# Substitutions in a nanobody against an excisionase family DNA binding protein

The target is an excisionase family DNA binding protein from Pseudonocardiaceae: MSLEVLNNSIRDDRVEPEDEPCRTDLPRPIVLTVKEACQVLRISRWTLYDLIRARAIETITIGRSRRIPVSSVSKYIERRLAEDLQ

The starting nanobody, numbered sequentially rather than by an antibody scheme, is: QVQLVESGGGLVQAEGSLRLSCLVSGDTPNVLALGWYRQAPGKQREFVARIVLGITISYADSVRGRFTISKDNSKKTLYLQMGSLQPEDTAVYYCRLYDGGSYWGQGTQVTVSS

The two are predicted to dock like this:
């Protein structure tokens, strides 16, 4: 799932003027829900939990909820890019 | 089918600048990463810069501070702004699209003269 798809899946709920987007931009999400991470990577929940258990993707807990930092997903993708190159 | 076409390479003096472009064509519903790699004669292809998930930007140490990767989604084009070019930057530069597998362009030659 590309940046374009991720942006479509996570909505900015603020009303913004069309000609001033930089002033009213909300921070992009830095953590993902389990569902969002599965959508981004196009994998099943079972596959995601296999990756988490294998420590291929690190997660954090916020409250009682598991969240997957975008940095963890990016690190996983970077490792796959390096492996595919070699 | 996805196709990548690099352009903007050429001959430039040391300390000069170039901007490379990579036009992405075809249906690209699941782009995970876009990036630039380079290969000098007799060397292995090496990473230069990438954008992961459209957000996370990374650079090789040898180009950090001199090169800037960016993209224009409306033009489906990935860019590499190269500044402070040195002879060791001479290489064929390749665009890479990663969606779980890799697509590569044909490359564009960059030659930096001293």
């Amino acid at each position: 799932m590309s940046l374009e798809v991720l942006n479509n899946s996570i909505r900015d709920d603020r009303v913004e003027p069309e000609d001033e987007p930089c002033r009213t931009d909300l921070p992009r999400p830095i953590v993902l829900t389990v569902k969002e991470a599965c959508q981004v990577l196009r994998i099943s929940r079972w596959t995601l939990y296999d990756l988490i258990r294998a420590r291929a993707i690190e997660t954090i807990t916020i409250g009682r909820s598991r969240r997957i930092p975008v940095s963890s997903v990016s690190k996983y993708i970077e490792r796959r890019l390096a492996e595919d190159l070699q | 089918q996805v196709q990548l076409v690099e352009s903007g390479g050429g001959l430039v003096q040391a300390e000069g600048s170039l901007r490379l472009s990579c036009l992405v064509s075809g249906d690209t519903p699941n782009v995970l990463a876009l990036g630039w790699y380079r290969q000098a004669p007799g060397k292995q292809r090496e990473f230069v810069a990438r954008i992961v998930l459209g957000i996370t930007i990374s650079y090789a140490d040898s180009v950090r501070g001199r090169f800037t990767i960016s993209k224009d989604n409306s033009k489906k084009t990935l860019y590499l702004q190269m500044g402070s070019l040195q002879p060791e930057d001479t290489a064929v530069y390749y665009c890479r699209l990663y969606d779980g597998g890799s697509y590569w362009g044909q490359g564009t030659q960059v030659t930096v003269s001293s």

All structures and effects here are computed predictions, and none has been confirmed by experiment.

Variant 1. The binder's leucine 53 changes to glutamine and glycine 101 to valine. Predicted affinity falls. Leu53, in CDR2, lies against the target's Val40, Val73 and Ile77; Gln53 keeps only Val40, adding a hydrogen bond to its backbone. Position 101 in CDR3 grazes the target's Asp84 either way. The binder shifts, and lost hydrophobic contact is a plausible cost, though neither substitution is isolated.

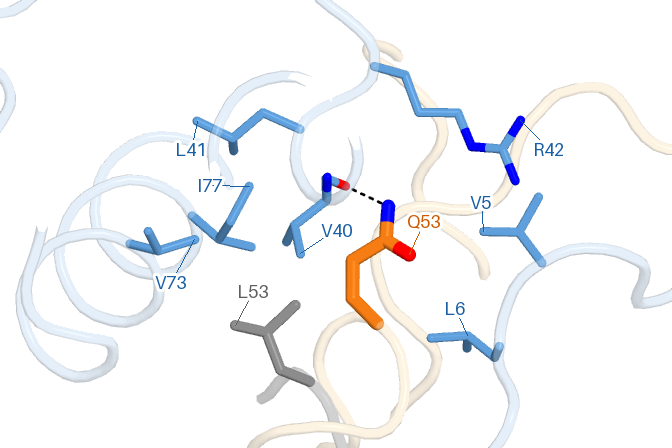
Leucine 53 to glutamine near the target's Val40, Val73 and Ile77, with the old side chain gray, the new one orange and target residues blue. Dashes in these pictures mark polar contacts in a single prediction; the text counts only contacts that most of the models share.

Variant 2. Proline 29 goes to serine and valine 52 to isoleucine. Predicted affinity rises, making this the running best. Position 29 in CDR1 stays at the fringe of the target's Arg42. In CDR2, the longer Ile52 retains the target's Ser74 and Ile77 and also reaches Glu78, while the binder's Leu32 gains the target's Val40. Fuller packing may help, but either substitution could be responsible.

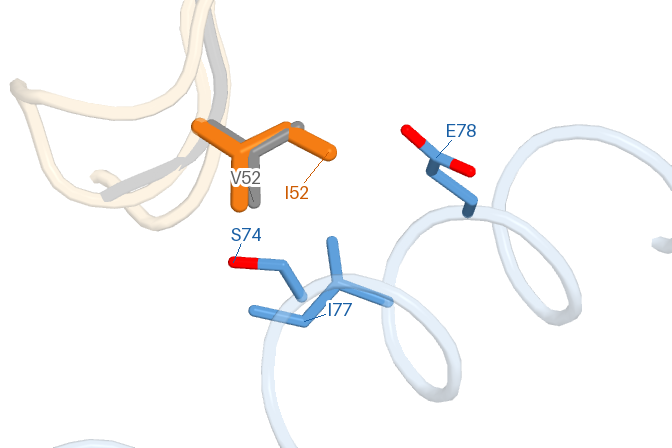
Valine 52 to isoleucine beside the target's Ser74, Ile77 and Glu78.

Variant 3. Serine 58 changes to arginine and serine 102 to tyrosine, and predicted affinity falls. Both serines make only slight contact. Arg58 in CDR2 forms a salt bridge with the target's Glu78, while Tyr102 in CDR3 hydrogen-bonds to the target's Arg80 and rests against it, Leu81 and Asp84. However, the binder moves and its Thr56 loses a hydrogen bond to the target's Ser74, so the gains may come at the expense of overall fit.

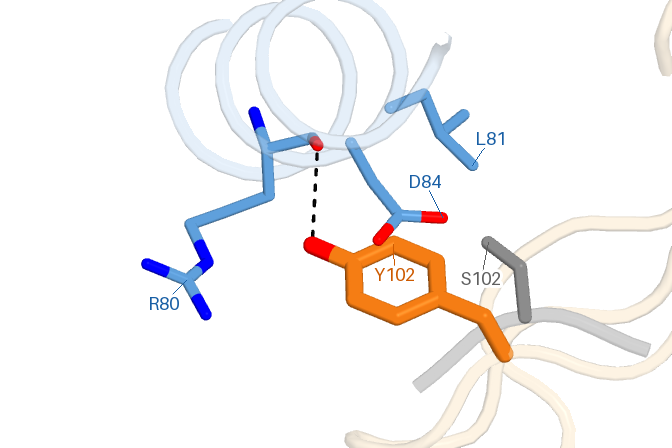
Serine 102 to tyrosine beside the target's Arg80, Leu81 and Asp84.

Variant 4. With isoleucine 55 to aspartate, predicted affinity rises, and the running best now carries Ser29, Ile52 and Asp55. Ile55 in CDR2 only brushes the target's Val70, whereas Asp55 lies against the target's Arg28 and forms a salt bridge with it. Pairing these opposite charges appears to outweigh the loss of the binder's Thr56 hydrogen bond to Ser74.

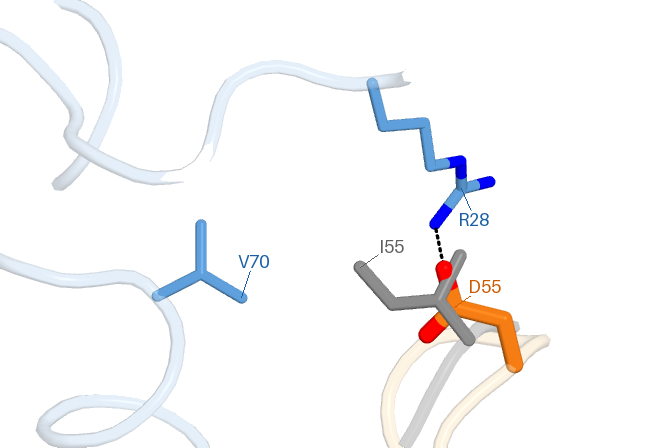
Isoleucine 55 to aspartate near the target's Arg28 and Val70.

Variant 5. Leucine 32 becomes valine and tyrosine 98 becomes tryptophan. Predicted affinity falls. Val32 in CDR1 still meets the target's Ile77. Trp98 in CDR3 keeps the tyrosine's contacts with the target's Ile77, Arg80 and Leu81 and adds a hydrogen bond to Asp84. The binder's Leu53 loses the target's Val73, so looser hydrophobic packing may be the cost.

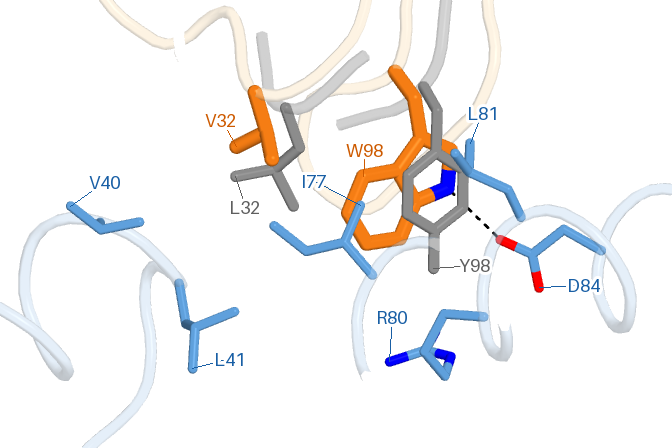
Tyrosine 98 to tryptophan and leucine 32 to valine near the target's Ile77, Arg80, Leu81 and Asp84.

Variant 6. Leucine 32 goes to glutamate and leucine 53 to tyrosine, and predicted affinity falls. Glu32 remains against the target's Ile77. Tyr53 gives up Ile77, keeps Val73 and adds the target's Leu32, Val40 and Val70. The binder repositions, and its Arg96 and Ser102 gain polar bonds to the target's Asp84. A charge beside the nonpolar Ile77 could cost more than these contacts return.

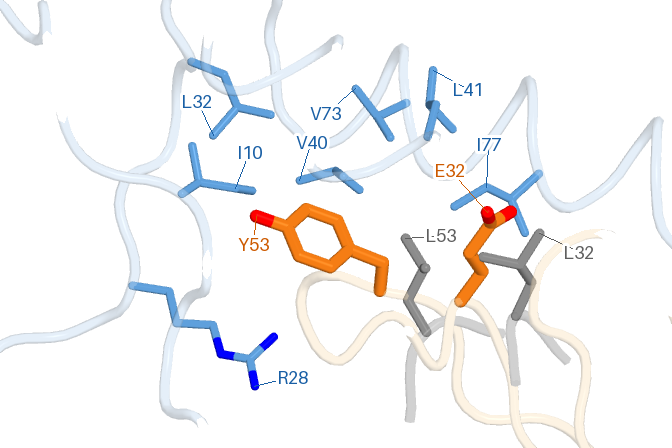
Leucine 53 to tyrosine and leucine 32 to glutamate near the target's Val40, Val73 and Ile77.

Variant 7. Isoleucine 52 returns to valine and glycine 101 changes to arginine. Predicted affinity holds about level, and the running best stands. Val52 loses the target's Glu78 but keeps Ser74 and Ile77, and position 101 has no stable contact before or after. This casts doubt on whether Ile52 alone explains variant 2.

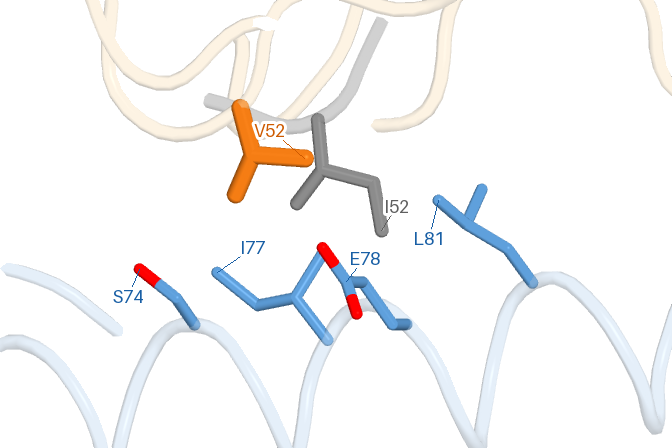
Isoleucine 52 to valine beside the target's Ser74, Ile77, Glu78 and Leu81.

Variant 8. On changing arginine 50 to tryptophan, predicted affinity falls. Both side chains at this CDR2 position rest on the target's Leu81, so the contacts do not explain the result. The rigid, bulky ring may fit less easily than a flexible chain.

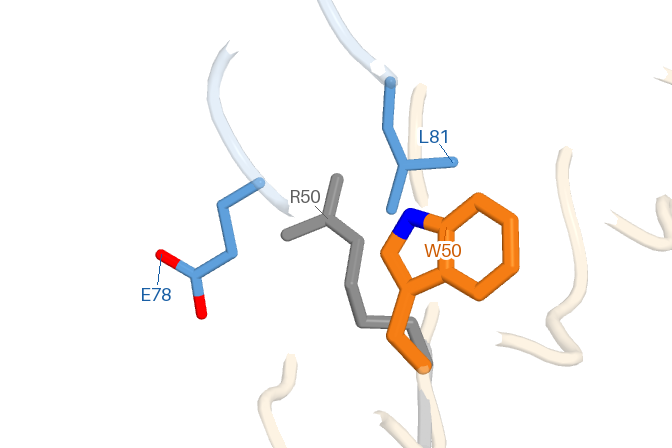
Arginine 50 to tryptophan near the target's Glu78 and Leu81.

Variant 9. Serine 29 changes to glycine and aspartate 55 to isoleucine. Predicted affinity falls. In the running best, the backbone of Ser29 hydrogen-bonds to the target's Arg42, which Gly29 merely grazes. Ile55 still lies against the target's Arg28 but cannot pair with its charge. The binder shifts, and either lost bond may contribute.

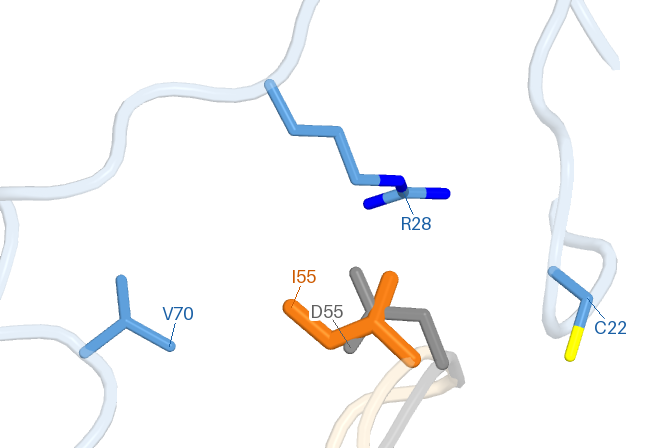
Aspartate 55 to isoleucine near the target's Arg28 and Val70, with the old binder superimposed on the new pose.

Variant 10. Aspartate 55 goes to glycine, and predicted affinity falls sharply. Gly55 loses the salt bridge and nearly all contact with the target's Arg28. As the binder moves, its Leu53 leaves the target's Val73 and its Tyr98 leaves Ile77. A side chain at 55 seems to help hold the wider interface in place, and glycine may also loosen the loop.

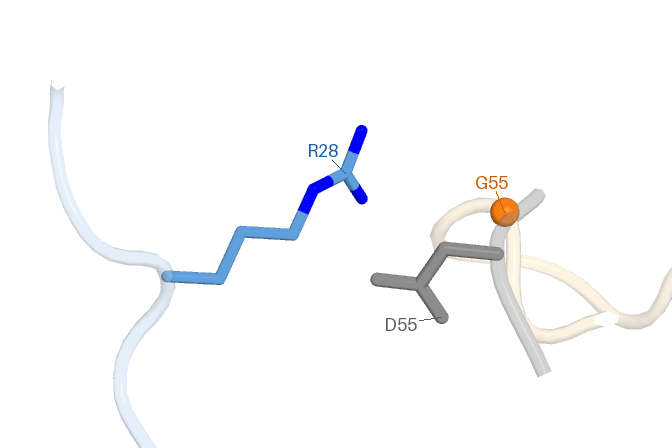
Aspartate 55 to glycine beside the target's Arg28.

Variant 11. Threonine 28 becomes proline and alanine 33 becomes glutamate. Predicted affinity falls. The binder's position 28 in CDR1 makes no lasting contact in either form. Glu33 meets the target's Leu81 as alanine does, but brings bulk and charge to a nonpolar spot. That may explain a shift in which the binder's Tyr98 loses Ile77, although its Arg96 gains a salt bridge to Asp84. The proline could also matter.

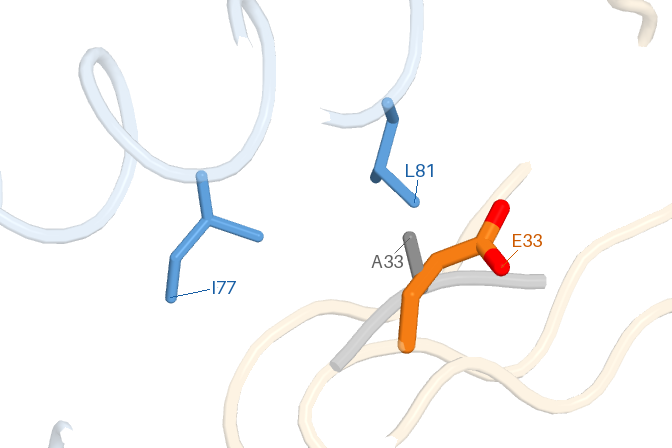
Alanine 33 to glutamate near the target's Ile77 and Leu81.

Variant 12. With leucine 32 to glutamine and leucine 53 to phenylalanine, predicted affinity is about unchanged, so neither is kept. Gln32 retains the target's Ile77 and hydrogen-bonds to the backbone of Val40 and Leu41. Phe53 leaves Ile77 for a broad patch of the target, comprising Leu6, Ile10, Leu32, Val40, Val70 and Val73. The repositioned binder gains salt bridges to Asp84 and Arg42, but its Asn30 loses a hydrogen bond to Arg42. More contacts need not mean tighter predicted binding.

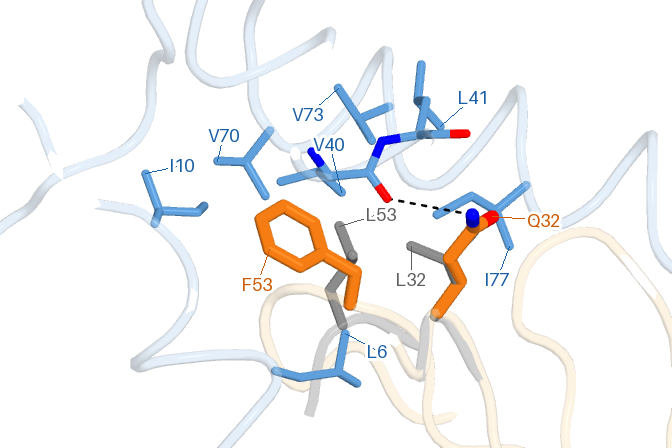
Leucine 53 to phenylalanine and leucine 32 to glutamine near the target's Val40, Leu41, Val73 and Ile77, with the old binder superimposed on the new pose.

Variant 13. Serine 58 changes to arginine and arginine 96 to isoleucine. Predicted affinity falls steeply. Arg58 again pairs with the target's Glu78. Arg96 in CDR3 lies along the target's Leu81 and hydrogen-bonds to its backbone, whereas the shorter, nonpolar Ile96 hardly reaches it. The binder shifts and its Ala33 also loses Leu81. A weakened hold on that leucine is a likely cause, though Arg58 may contribute.

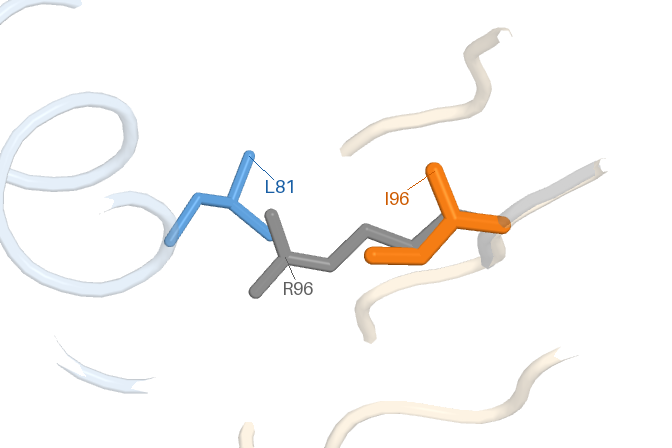
Arginine 96 to isoleucine near the target's Leu81, with the old binder superimposed on the new pose.

Variant 14. Aspartate 55 goes to isoleucine and tyrosine 98 to tryptophan. Predicted affinity stays about the same, as does the choice of running best. Ile55 touches the target's Arg28 without a salt bridge, and the binder's Leu32 loses Ile77. In exchange, Trp98 hydrogen-bonds to the target's Asp84 and the binder's Thr56 to Ser74. These gains may offset the losses, suggesting that the salt bridge is helpful but replaceable.

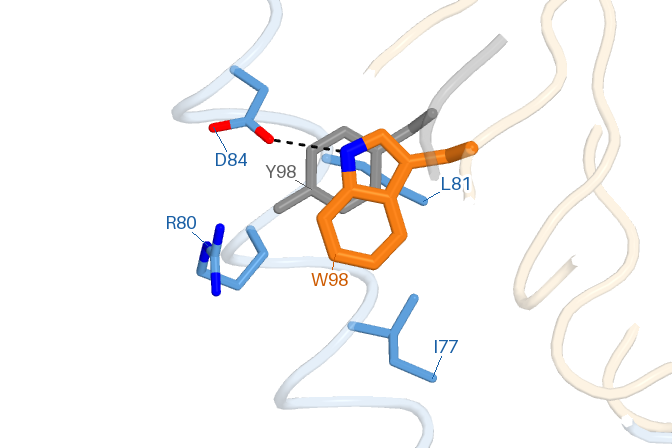
Tyrosine 98 to tryptophan beside the target's Ile77, Arg80, Leu81 and Asp84.

Variant 15. Alanine 33 changes to glycine and threonine 56 to alanine, and predicted affinity falls a long way. Without its methyl group, position 33 no longer holds the target's Leu81. Position 56 in CDR2 only skims the target's Ser74 either way. The lost packing and a more flexible CDR1 are the likelier explanation, though the pair is not separated.

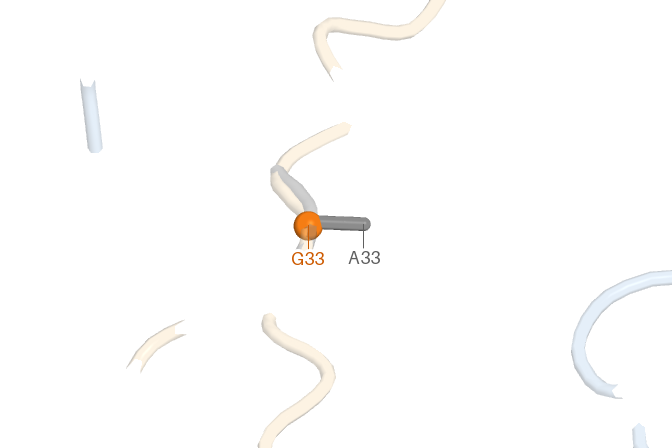
Alanine 33 to glycine, with the old binder superimposed on the new pose and no target residue close enough to be drawn.

Variant 16. Serine 102 to tyrosine, on its own, leaves predicted affinity about level and is not kept. Where serine grazes the target's Asp84, Tyr102 again bonds to Arg80 and covers it, Leu81 and Asp84. The binder shifts, its Arg96 pairing with Asp84 and its Ala33 losing Leu81, which may balance out. This points to Arg58 as the liability in variant 3, although the running best has since changed.

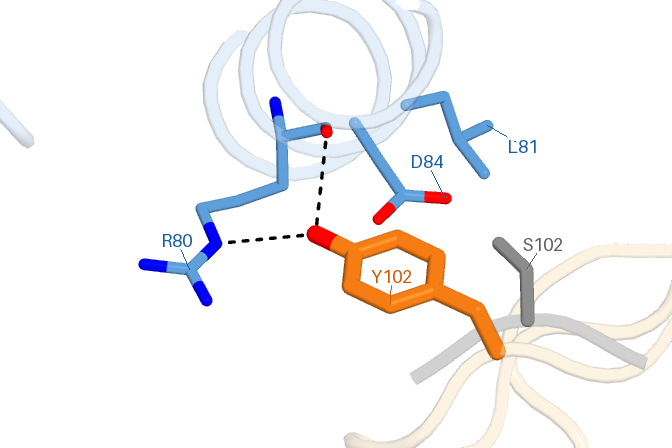
Serine 102 to tyrosine near the target's Arg80, Leu81 and Asp84.

Variant 17. Arginine 50 becomes glutamine and threonine 56 becomes isoleucine. Predicted affinity rises, and both join the running best. Gln50 trades the arginine's packing on the target's Leu81 for light contact with it and Glu78. Ile56 brushes the target's Arg28 and Val70 as well as the Ser74 that threonine grazes. Such faint contacts do not explain the gain, and neither substitution can take the credit alone.

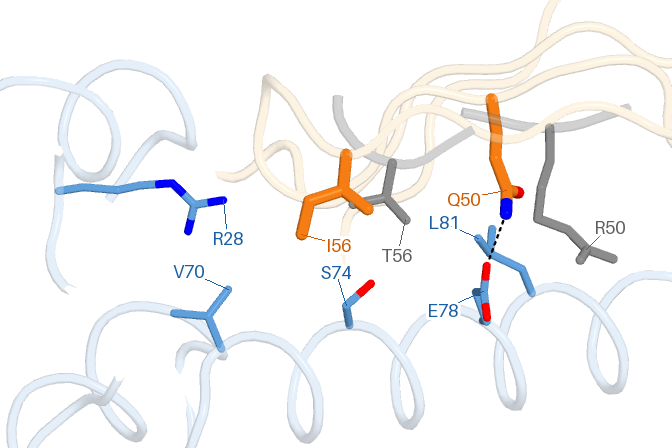
Arginine 50 to glutamine and threonine 56 to isoleucine near the target's Arg28, Val70, Ser74, Glu78 and Leu81.

The best design overall is variant 17, carrying Ser29, Gln50, Ile52, Asp55 and Ile56. Its predicted affinity is far above that of the starting nanobody, and its modelled interface is moderately confident.

Its sequence is: QVQLVESGGGLVQAEGSLRLSCLVSGDTSNVLALGWYRQAPGKQREFVAQIILGDIISYADSVRGRFTISKDNSKKTLYLQMGSLQPEDTAVYYCRLYDGGSYWGQGTQVTVSS

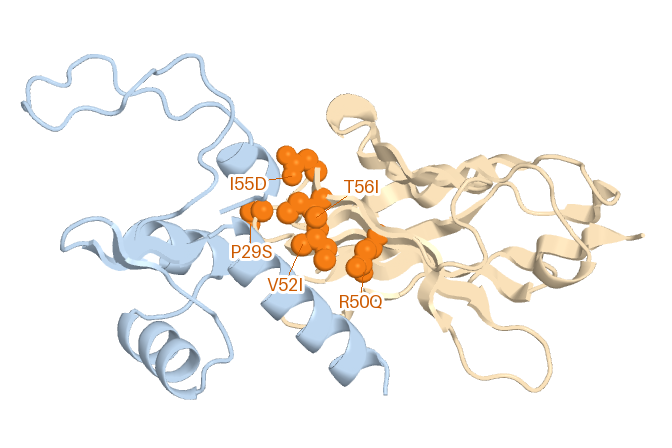
The final complex, with the target pale blue, the binder pale orange and side chains that differ from the start as orange spheres.

The predictions favor a binder that covers the target's helical Val73, Ile77, Leu81 and Leu85 with mostly nonpolar side chains. The binder's Leu32, Ile52, Leu53 and Tyr98 surround Ile77, with Leu53 also reaching Val73. Leu81 is held by Ile52, Tyr98, the small Ala33 and the long Arg96, which hydrogen-bonds to its backbone. The binder's framework residues Tyr37, Arg45 and Trp104 cover Leu85.

At the target's loops, the predictions favor polar partners: aspartate at binder position 55 for Arg28, the only substitution to improve predicted affinity by itself, and the retained Asn30 for Arg42. Serine 29 with isoleucine 52, and glutamine 50 with isoleucine 56, are supported only as pairs.

The predictions disfavor glycine at binder position 55 and tryptophan at 50. With less certainty, since each comes with another substitution, they also disfavor glycine at 33, glutamate at 32 or 33, glutamine at 53, arginine at 58 and isoleucine at 96. Larger rings at 53, 98 or 102 add contacts without a predicted gain in the variants tried, so preserving the fit around the target's Ile77 and Leu81 appears to matter more than enlarging the interface.